The binder covers a largely helical surface, edged by acidic loops, on a divalent cation tolerance protein from Streptomycetaceae. All structures and effects on binding are model predictions, and none has been tested experimentally.

Target, possibly one domain of the protein: MSDEARILTVLTTTDDEAKARELAAGAIRQRVAACAQISAPVTSVYRWEGEVQSDPEWQVLFKTGEARYDDLEAYIRQAHDYDVPEIIATRVVRGGADYLAWVVEETSAPGT

Starting antibody Fv: VH: EVQLVESGGGLVQPGGSLRLSCAASGFTFSDYAMHWVRQAPGKGLEWVAATSVEFDRTTYADSVKGRFTISADTSKNTAYLQMNSLRAEDTAVYYCARSFNFTLPNFDYWGQGTLVTVSS VL: DIQMTQSPSSLSASVGDRVTITCRASQSVRKAVAWYQQKPGKAPKLLIYSSTTLQSGVPSRFSGSRSGTDFTLTISSLQPEDFATYYCQQYRDGVTFGQGTKVEIK

Backbone model:
Amino acid sequence: MSDEARILTVLTTTDDEAKARELAAGAIRQRVAACAQISAPVTSVYRWEGEVQSDPEWQVLFKTGEARYDDLEAYIRQAHDYDVPEIIATRVVRGGADYLAWVVEETSAPGT
Amino acid sequence: EVQLVESGGGLVQPGGSLRLSCAASGFTFSDYAMHWVRQAPGKGLEWVAATSVEFDRTTYADSVKGRFTISADTSKNTAYLQMNSLRAEDTAVYYCARSFNFTLPNFDYWGQGTLVTVSS
Amino acid sequence: DIQMTQSPSSLSASVGDRVTITCRASQSVRKAVAWYQQKPGKAPKLLIYSSTTLQSGVPSRFSGSRSGTDFTLTISSLQPEDFATYYCQQYRDGVTFGQGTKVEIK
């Protein structure tokens, strides 16, 4: 199979559900992702300034073509208020052919 | 291109009411949050209210909560500010502005403003 | 509410000068700061957002920087069209503007 059919899942997090919804919606409208899934709240446990923190966050999982990753990352950085937002991509090694084709189609540039 | 045109300003007595309109063109109206920002004569900028049609939400500055109502009509590409129980301190030029994000708004386009004067 | 304390309130400068305007946030706003230019009788115009990102169509002599809760707008070489009032704005939690800095011709 050609590398042109590669799909990524891209994960980010934010500290507010409304921010997560707007981040997701904007990515779809700009066609830098085909869809986004927003989690129920998760508990993020991490070290900050020497102390362990425990805070609610919302995960946003995008599906996009690998060719759009740089545009999706740039969009997330612009739309996110975190100084260092979590942006982690995972390659989809197998999936339903119709679904993967739909992801490529929805992340293609408008028009011809 | 992108245009925002405010109207409806004028002179009103304290306790009166006035409705401002912001006619939008040159963009997909429902993709943006619409805001009102005011500027008292010789003073700085004060954010007043926002509405997001996409997320069906409104927010207000504390100074206007309960007195002002922001709304939008997507069929007319128009945002509104209904101002009730007006006070002298509401005297200002009222700008409409748009933001791509509702929860993290910065304002890339503004209208020309419409003057509201609240005076006895 | 998050307060934005802008300084100076006014300054006089000559064409070609480097101009620096600062804003201090009363608490963390992360990078969520924008800068606007407003000329008399006109609406504000967006210059910078996300603390450092130049809005499309804005000349490269404008730049933004951040150090913690301190934000700076810099005009590297002042031009005649840059005489205006400048506002910072936080948008991390609600919307708050600084009180403005008037840049006048010397």
């Amino acid at each position: 199979m050609s590398d042109e059919a590669r799909i990524l899942t891209v994960l980010t997090t934010t500290d507010d559900e409304a921010k997560a919804r707007e981040l997701a919606a904007g990515a779809i409208r700009q066609r830098v992702a085909a869809c986004a899934q927003i989690s129920a709240p998760v508990t993020s446990v991490y070290r900050w300034e020497g102390e362990v923190q425990s805070d609610p966050e919302w995960q946003v999982l995008f599906k996009t073509g690998e060719a759009r990753y740089d545009d999706l990352e740039a969009y997330i950085r612009q739309a996110h208020d975190y100084d260092v937002p979590e942006i982690i991509a995972t390659r989809v090694v197998r999936g339903g052919a119709d679904y993967l084709a739909w992801v490529v189609e929805e992340t293609s540039a408008p028009g011809t | 291109e992108v245009q925002l045109v405010e109207s409806g300003g004028g002179l009103v007595q304290p306790g009166g009411s006035l409705r401002l309109s912001c006619a939008a063109s040159g963009f997909t109206f429902s993709d943006y949050a619409m805001h009102w920002v005011r500027q008292a004569p010789g003073k700085g900028l004060e954010w007043v209210a926002a509405t997001s049609v996409e997320f069906d939400r409104t927010t207000y500055a504390d100074s206007v909560k309960g007195r002002f109502t922001i709304s939008a009509d997507t069929s007319k590409n128009t945002a509104y500010l209904q101002m009730n129980s007006l006070r002298a301190e509401d005297t200002a030029v009222y700008y409409c502005a748009r933001s791509f994000n509702f929860t993290l708004p910065n304002f890339d386009y503004w209208g020309q403003g419409t003057l509201v004067t609240v005076s006895s | 509410d998050i307060q934005m304390t802008q300084s100076p309130s006014s300054l006089s400068a000559s064409v070609g000068d480097r101009v620096t305007i600062t804003c201090r946030a009363s608490q963390s706003v992360r990078k969520a700061v924008a800068w606007y230019q407003q000329k008399p009788g006109k609406a504000p115009k967006l210059l910078i957002y996300s603390s450092t990102t130049l809005q499309s169509g804005v000349p490269s002599r404008f730049s933004g920087s951040r150090s913690g809760t301190d934000f700076t707008l810099t005009i590297s070489s002042l031009q005649p069209e840059d005489f205006a009032t400048y506002y910072c704005q936080q948008y991390r939690d609600g919307v708050t503007f600084g009180q403005g800095t008037k840049v006048e011709i010397k």

Numbering is sequential along each chain. Binder residues are marked VH or VL, and unmarked residues belong to the target.

At the outset, VH Asp31 and VH Glu54 form salt bridges with Arg29. VH Phe55 and the CDR-H3 loop lie along the helix bearing Glu22, which accepts hydrogen bonds from that loop. VL Arg30 pairs with Asp15 and Asp81, and VL Arg66 with Asp83. Each design is compared with the parent sequence, the best obtained up to that point.

The first design combines VH D31Y and VH F55Y and gives a predicted loss. In the parent, VH Asp31 pairs with Arg29, and VH Phe55 rests against Arg21 and Glu22. Tyrosine removes the charge at one site and adds a hydroxyl at the other. Either could matter, but the variant has no reliable pose to show which.

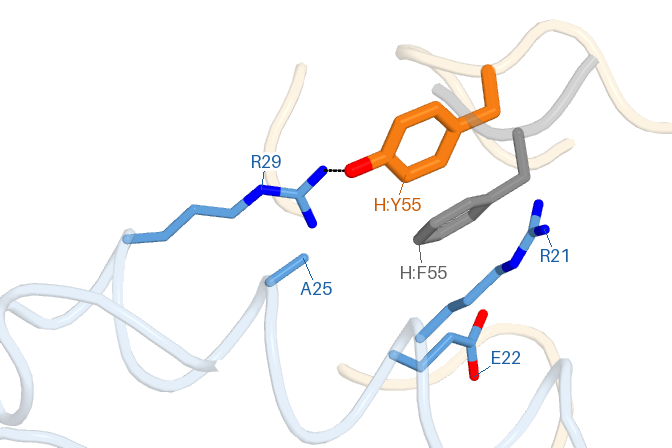
VH F55Y beside target Arg21, Glu22, Ala25 and Arg29, with the old side chain gray, the new one orange and target residues blue. Here and below, any dashes link polar atoms that lie close in one sampled model; only those that persist from model to model count as bonds in the text.

With VH D31N, VH T103A and VL K31L, the model finds binding much less likely. VH Thr103 hydrogen-bonds to Glu22, and VL Lys31 to the Arg77 backbone while lying against Asp81. The new side chains cannot donate those bonds, and asparagine gives up the Arg29 salt bridge. The pose is uncertain, but this combined loss of polar partners is a plausible cause.

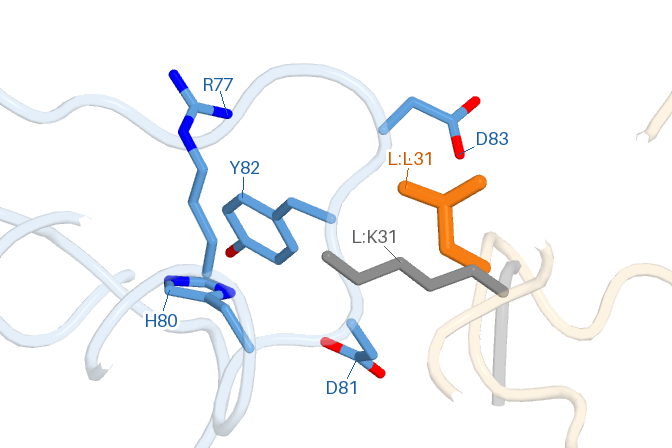
VL K31L with target Arg77, Asp81, Tyr82 and Asp83.

VH F102M with VL Y49H leaves predicted binding essentially unchanged. VH residue 102 bonds to Glu22 through its backbone, which methionine preserves. VL His49 only grazes Gln78, where tyrosine had packed and hydrogen-bonded. New contacts from VH Phe55 to Ala25 and VH Phe100 to Tyr75 may compensate, and the parent is retained.

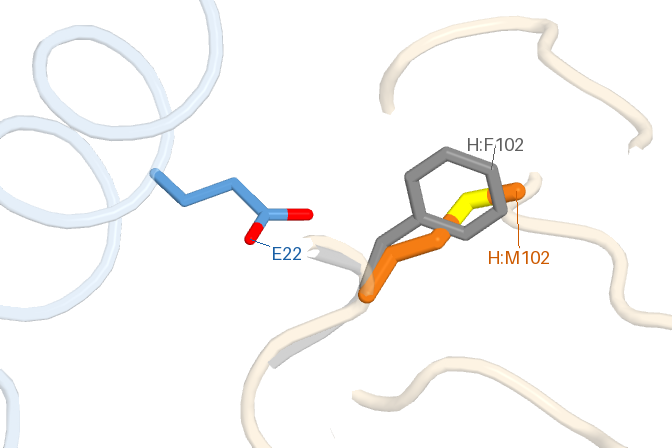
VH F102M next to target Glu22.

A large predicted loss follows VH L104Q and VL Y49F. VH Leu104 lies against Lys19 and Asp81, and glutamine makes this contact polar. Phenylalanine removes the hydroxyl that bonds to Gln78. No dependable pose emerges, but the preceding design tolerates losing that bond, which points tentatively to the leucine.

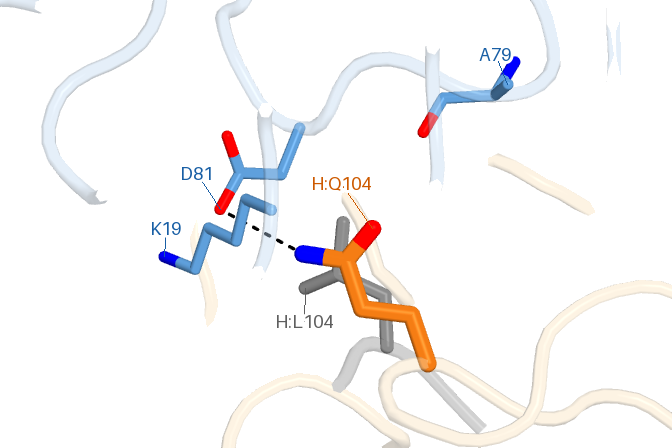
VH L104Q among target Lys19, Ala79 and Asp81.

The next design carries VH R57K, VH T58I and VL V95T, with no appreciable predicted change. VH Arg57 only brushes Ala18, and lysine makes no lasting contact. The other positions stay clear of the target before and after, which probably explains the indifference. These substitutions are not kept.

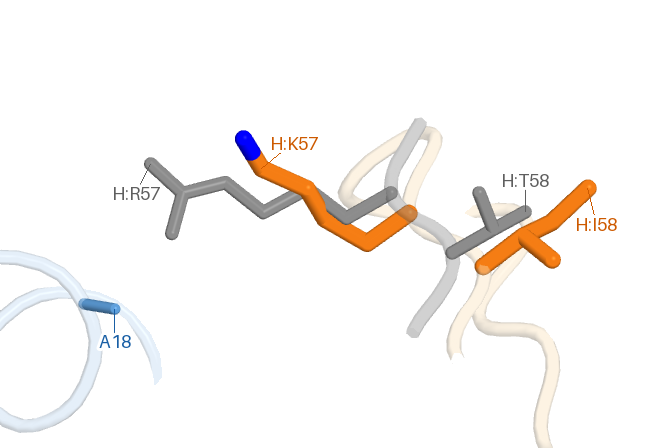
VH R57K and VH T58I, shown with target Ala18.

VH F55E plus VL Y49Q is less likely to bind, by the model. The parent's rings cover Arg21 and Glu22 at the VH site and Gln78 at the VL site. Both become flexible polar side chains, and the glutamate may be repelled by Glu22, although the variant cannot be placed with confidence.

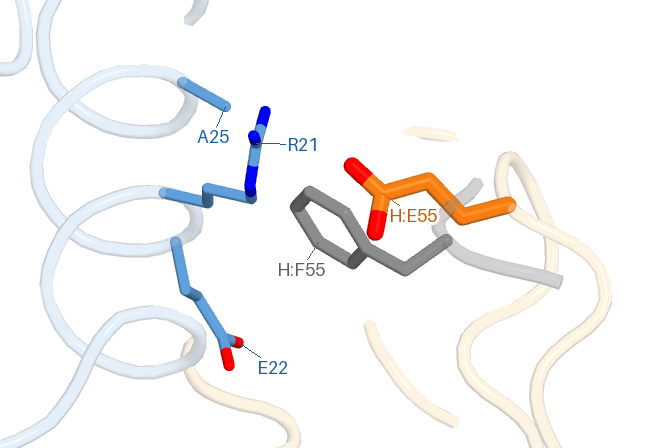
VH F55E near target Arg21, Glu22 and Ala25.

Pairing VH N101E with VH L104M produces a large predicted loss. VH Asn101 sits at the edge of contact with Glu22 and Ala79, so glutamate would bring like charges together. Methionine remains hydrophobic but changes the shape presented to Lys19 and Asp81. With the pose unresolved, neither effect can be singled out.

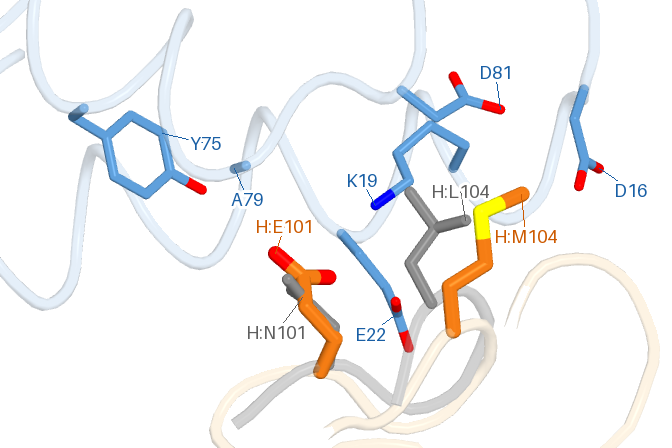
VH N101E and VH L104M with target Lys19, Glu22, Tyr75, Ala79 and Asp81.

VL Y49I together with VL R92Y yields a predicted gain. VL Arg92 had held a positive charge close to Lys19, whereas tyrosine is neutral and packs against Asp81. VL Ile49 keeps the contact with Gln78 without the hydrogen bond, and VL Lys31 now also packs against Tyr82. Relief of repulsion is a reasonable explanation, though the substitutions are not tested separately. This design becomes the parent sequence.

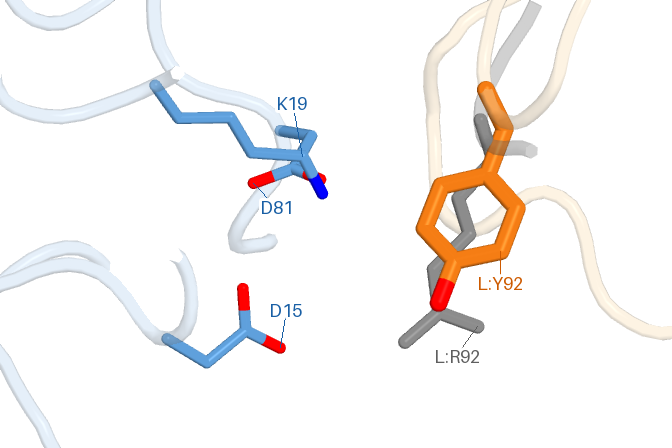
VL R92Y with target Asp15, Lys19 and Asp81.

Adding VH N101D while reverting with VL I49Y makes binding far less likely in the model, and no pose is well supported. The reversion restores a tyrosine that the starting complex accommodates against Gln78. Suspicion therefore falls more on the aspartate, which, like the earlier glutamate, would place an acid near Glu22.

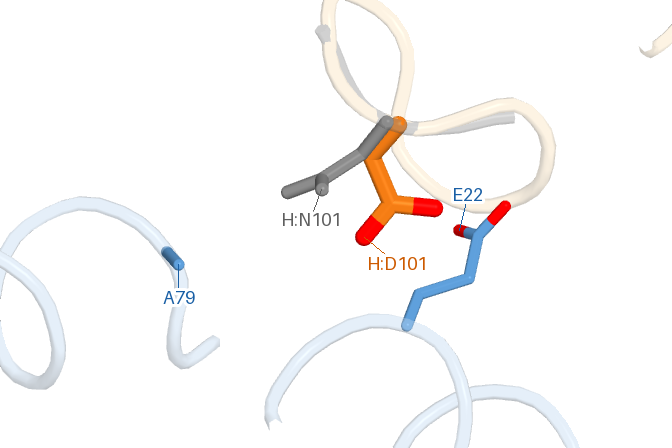
VH N101D overlaid on the earlier design's pose, with target Glu22 and Ala79.

For VH F55R and VL K31Y, the predicted loss is large. In the parent, VL Lys31 bonds to the backbone of Arg77 and Tyr82 and lies against Asp81, a role that a rigid, neutral ring is unlikely to reproduce. Arginine replaces the VH Phe55 ring with a positive charge beside Arg21. Both explanations are inferences, since the pose is uncertain.

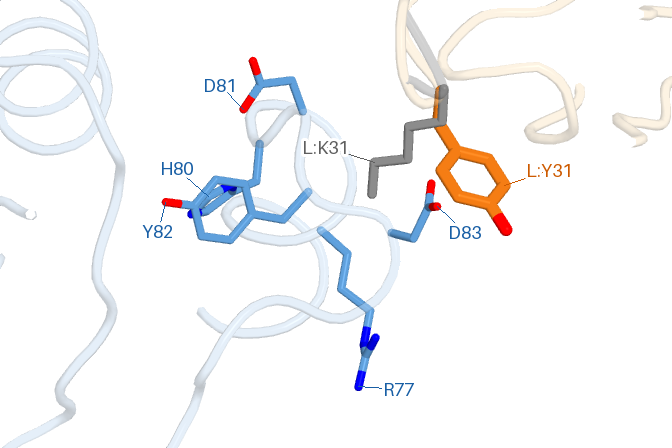
VL K31Y overlaid on the earlier design's pose, with target Arg77, Asp81, Tyr82 and Asp83.

A design bearing VH F102E, VL K31S and VL S50Q is much less likely to bind, by the model. Its pose is unreliable, but each substitution has a possible cost. Glutamate adds an acid where the VH backbone bonds to Glu22. Serine is probably too short to reach the partners of VL Lys31, and glutamine may be too long to keep the bond from VL Ser50 to the Gln78 backbone.

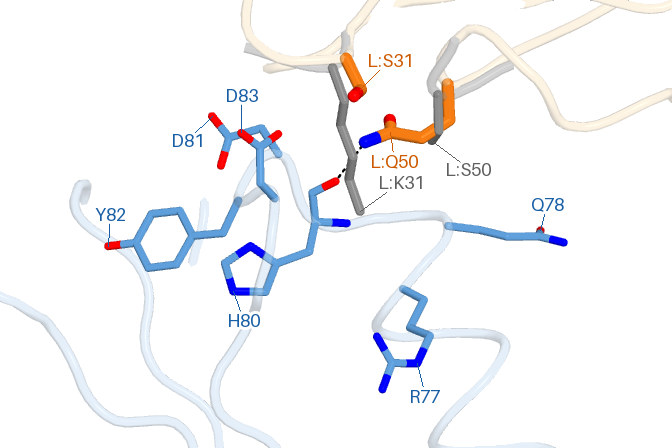
VL K31S and VL S50Q with target Arg77, Gln78, Asp81 and Tyr82.

VH D31E, VH F102G and VL Y92L together bring a large predicted loss. Glutamate keeps the charge facing Arg29 but lengthens the side chain, and leucine removes the ring lying on Asp81. Glycine can still offer a backbone bond to Glu22, yet may loosen the loop that presents it. No trustworthy pose separates these possibilities.

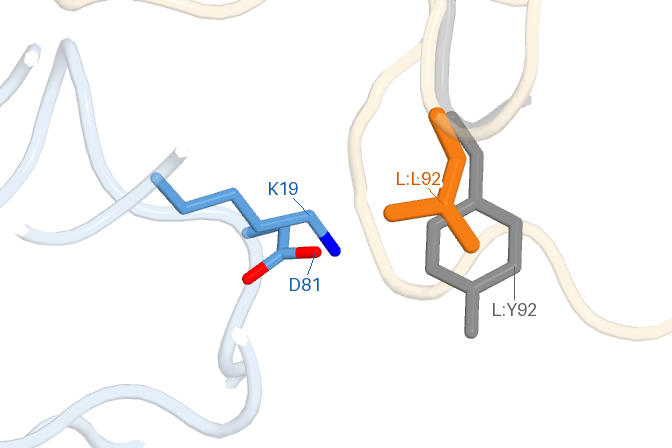
VL Y92L overlaid on the earlier design's pose, with target Lys19 and Asp81.

The combination of VH F100T and VH L104D also gives a large predicted loss. In the parent, VH Phe100 spans Gly26, Gln30 and Tyr75, a surface that threonine is probably too small to cover. Aspartate replaces the leucine against Lys19 and Asp81, where repulsion from Asp81 could outweigh attraction to the lysine. The variant's own contacts remain undetermined.

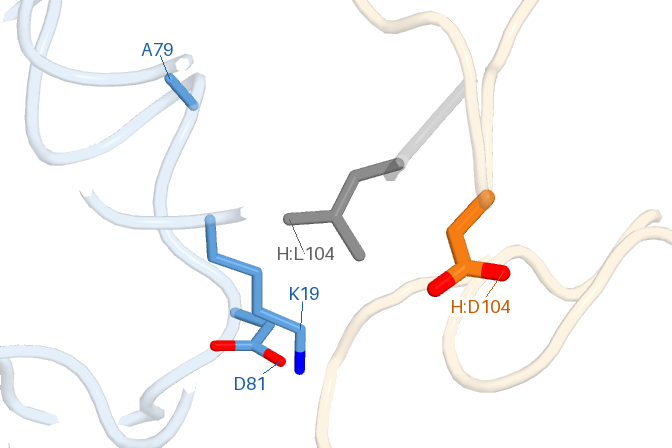
VH L104D overlaid on the earlier design's pose, with target Lys19, Ala79 and Asp81.

With VH D31W, VH N101H and VH F102S, the design is more likely to bind, by the model. VH His101 packs against Glu22, Tyr75 and Ala79 and hydrogen-bonds to Tyr75 and the Glu22 backbone, where asparagine had hardly made contact. VH Ser102 keeps the backbone bond to Glu22 and adds one from its hydroxyl. VH Trp31 still packs on Arg29 but loses the backbone bond to it. The richer network around Glu22 plausibly drives the gain, though no substitution is isolated. All three pass into the new parent sequence.

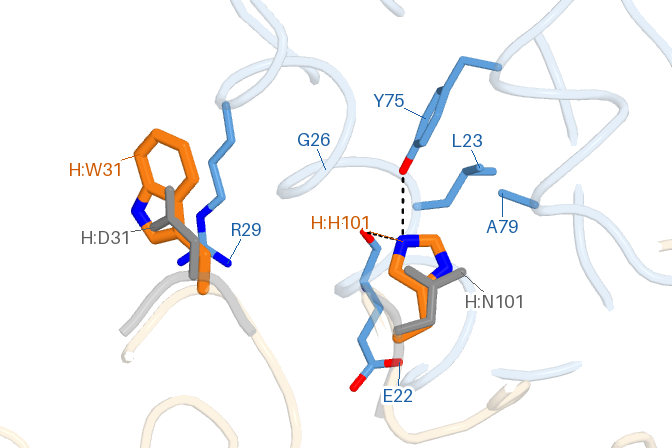
VH N101H and VH D31W with target Glu22, Gly26, Arg29, Tyr75 and Ala79.

Introducing VH F55L, VH S102D and VL Y92F leads to a large predicted loss, without a credible pose. Aspartate replaces a hydroxyl donor to Glu22 with a like charge, the most evident liability. Leucine also reshapes the contact with Arg21 and Glu22. VL Tyr92 only skims Lys19 and Asp81 in this parent, so its contacts explain little.

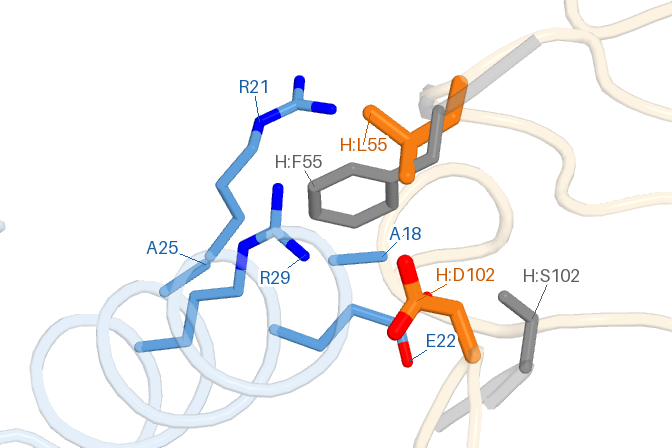
VH F55L and VH S102D overlaid on the earlier design's pose, with target Ala18, Arg21, Glu22 and Ala25.

The model rates VH F55I, VH S102T and VL S50A as far less likely to bind. Alanine removes the hydroxyl that bonds to the Gln78 backbone. Isoleucine and threonine both branch close to the main chain and may fit poorly against the Glu22 helix, even though threonine keeps a hydroxyl. The pose is too uncertain to confirm this.

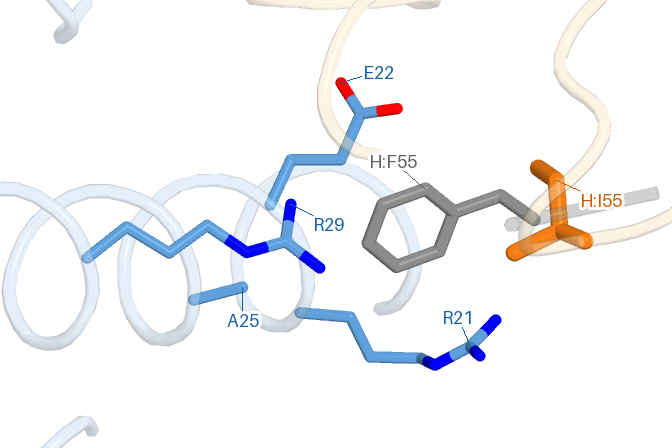
VH F55I overlaid on the earlier design's pose, with target Arg21, Glu22, Ala25 and Arg29.

VH F55M with VL A32V gives a predicted gain. VH Met55 keeps the contacts of phenylalanine with Arg21 and Glu22 and extends to Ala18, perhaps because its unbranched chain can follow the helix. VL Val32 packs against Asp81, where alanine made no steady contact, while VH His101 stops packing on Ala79. Either substitution may supply the benefit, and both are kept.

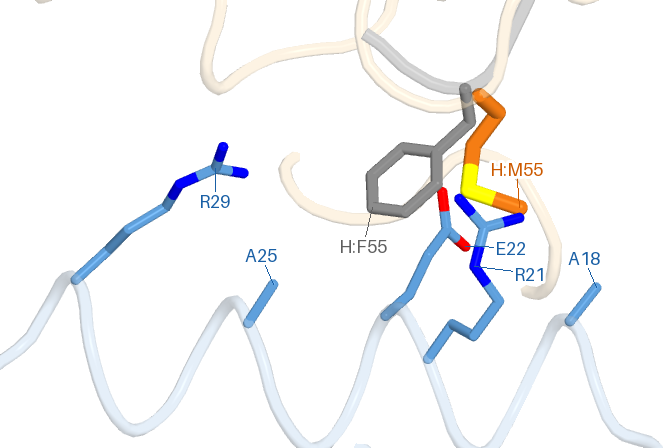
VH F55M with target Ala18, Arg21, Glu22 and Ala25.

This design is the best overall, with a confidently modelled interface and a large predicted gain over the start. It carries VH D31W, F55M, N101H and F102S, and VL A32V, Y49I and R92Y.

Final sequence: VH: EVQLVESGGGLVQPGGSLRLSCAASGFTFSWYAMHWVRQAPGKGLEWVAATSVEMDRTTYADSVKGRFTISADTSKNTAYLQMNSLRAEDTAVYYCARSFHSTLPNFDYWGQGTLVTVSS VL: DIQMTQSPSSLSASVGDRVTITCRASQSVRKVVAWYQQKPGKAPKLLIISSTTLQSGVPSRFSGSRSGTDFTLTISSLQPEDFATYYCQQYYDGVTFGQGTKVEIK

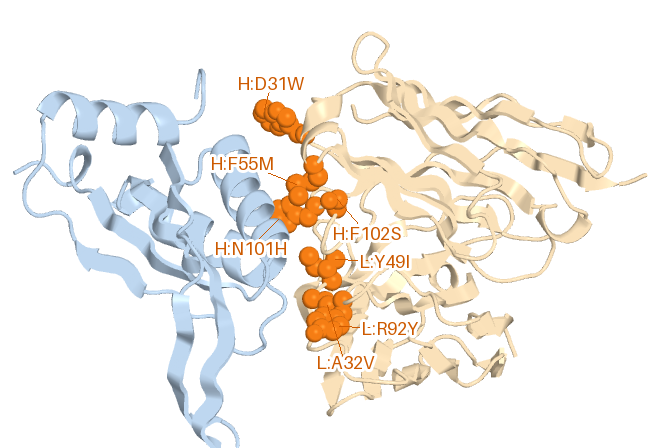
The whole final complex, with the target pale blue, the binder pale orange and side chains that differ from the start as orange spheres.

Because substitutions are made in groups, preferences at single positions remain inferences. The predictions favor a CDR-H3 that surrounds Glu22 with hydrogen-bond donors: histidine at VH 101, serine at VH 102 and threonine at VH 103. Hydrophobic packing flanks this center, with VH Phe100 on Gly26 and Gln30, VH Leu104 on Lys19 and Asp81, and VH Met55 along Ala18, Arg21 and Glu22. Arg29 takes a salt bridge from VH Glu54 and packing from VH Trp31.

The acidic loops are best served by positive charge at VL 30, 31 and 66, with the lysine at VL 31 also reaching the target backbone. A small hydrophobic residue at VL 32 fits against Asp81. Gln78 accepts isoleucine packing from VL 49 and a serine hydroxyl from VL 50, while a neutral tyrosine is favored over arginine at VL 92, near Lys19.

The predictions argue against acids at VH 55, 101, 102 and 104, close to Glu22 or Asp81. They also argue against replacing VH Phe100, VH Leu104, VL Lys31 or VL Ser50, since every design that does so shows a large predicted loss.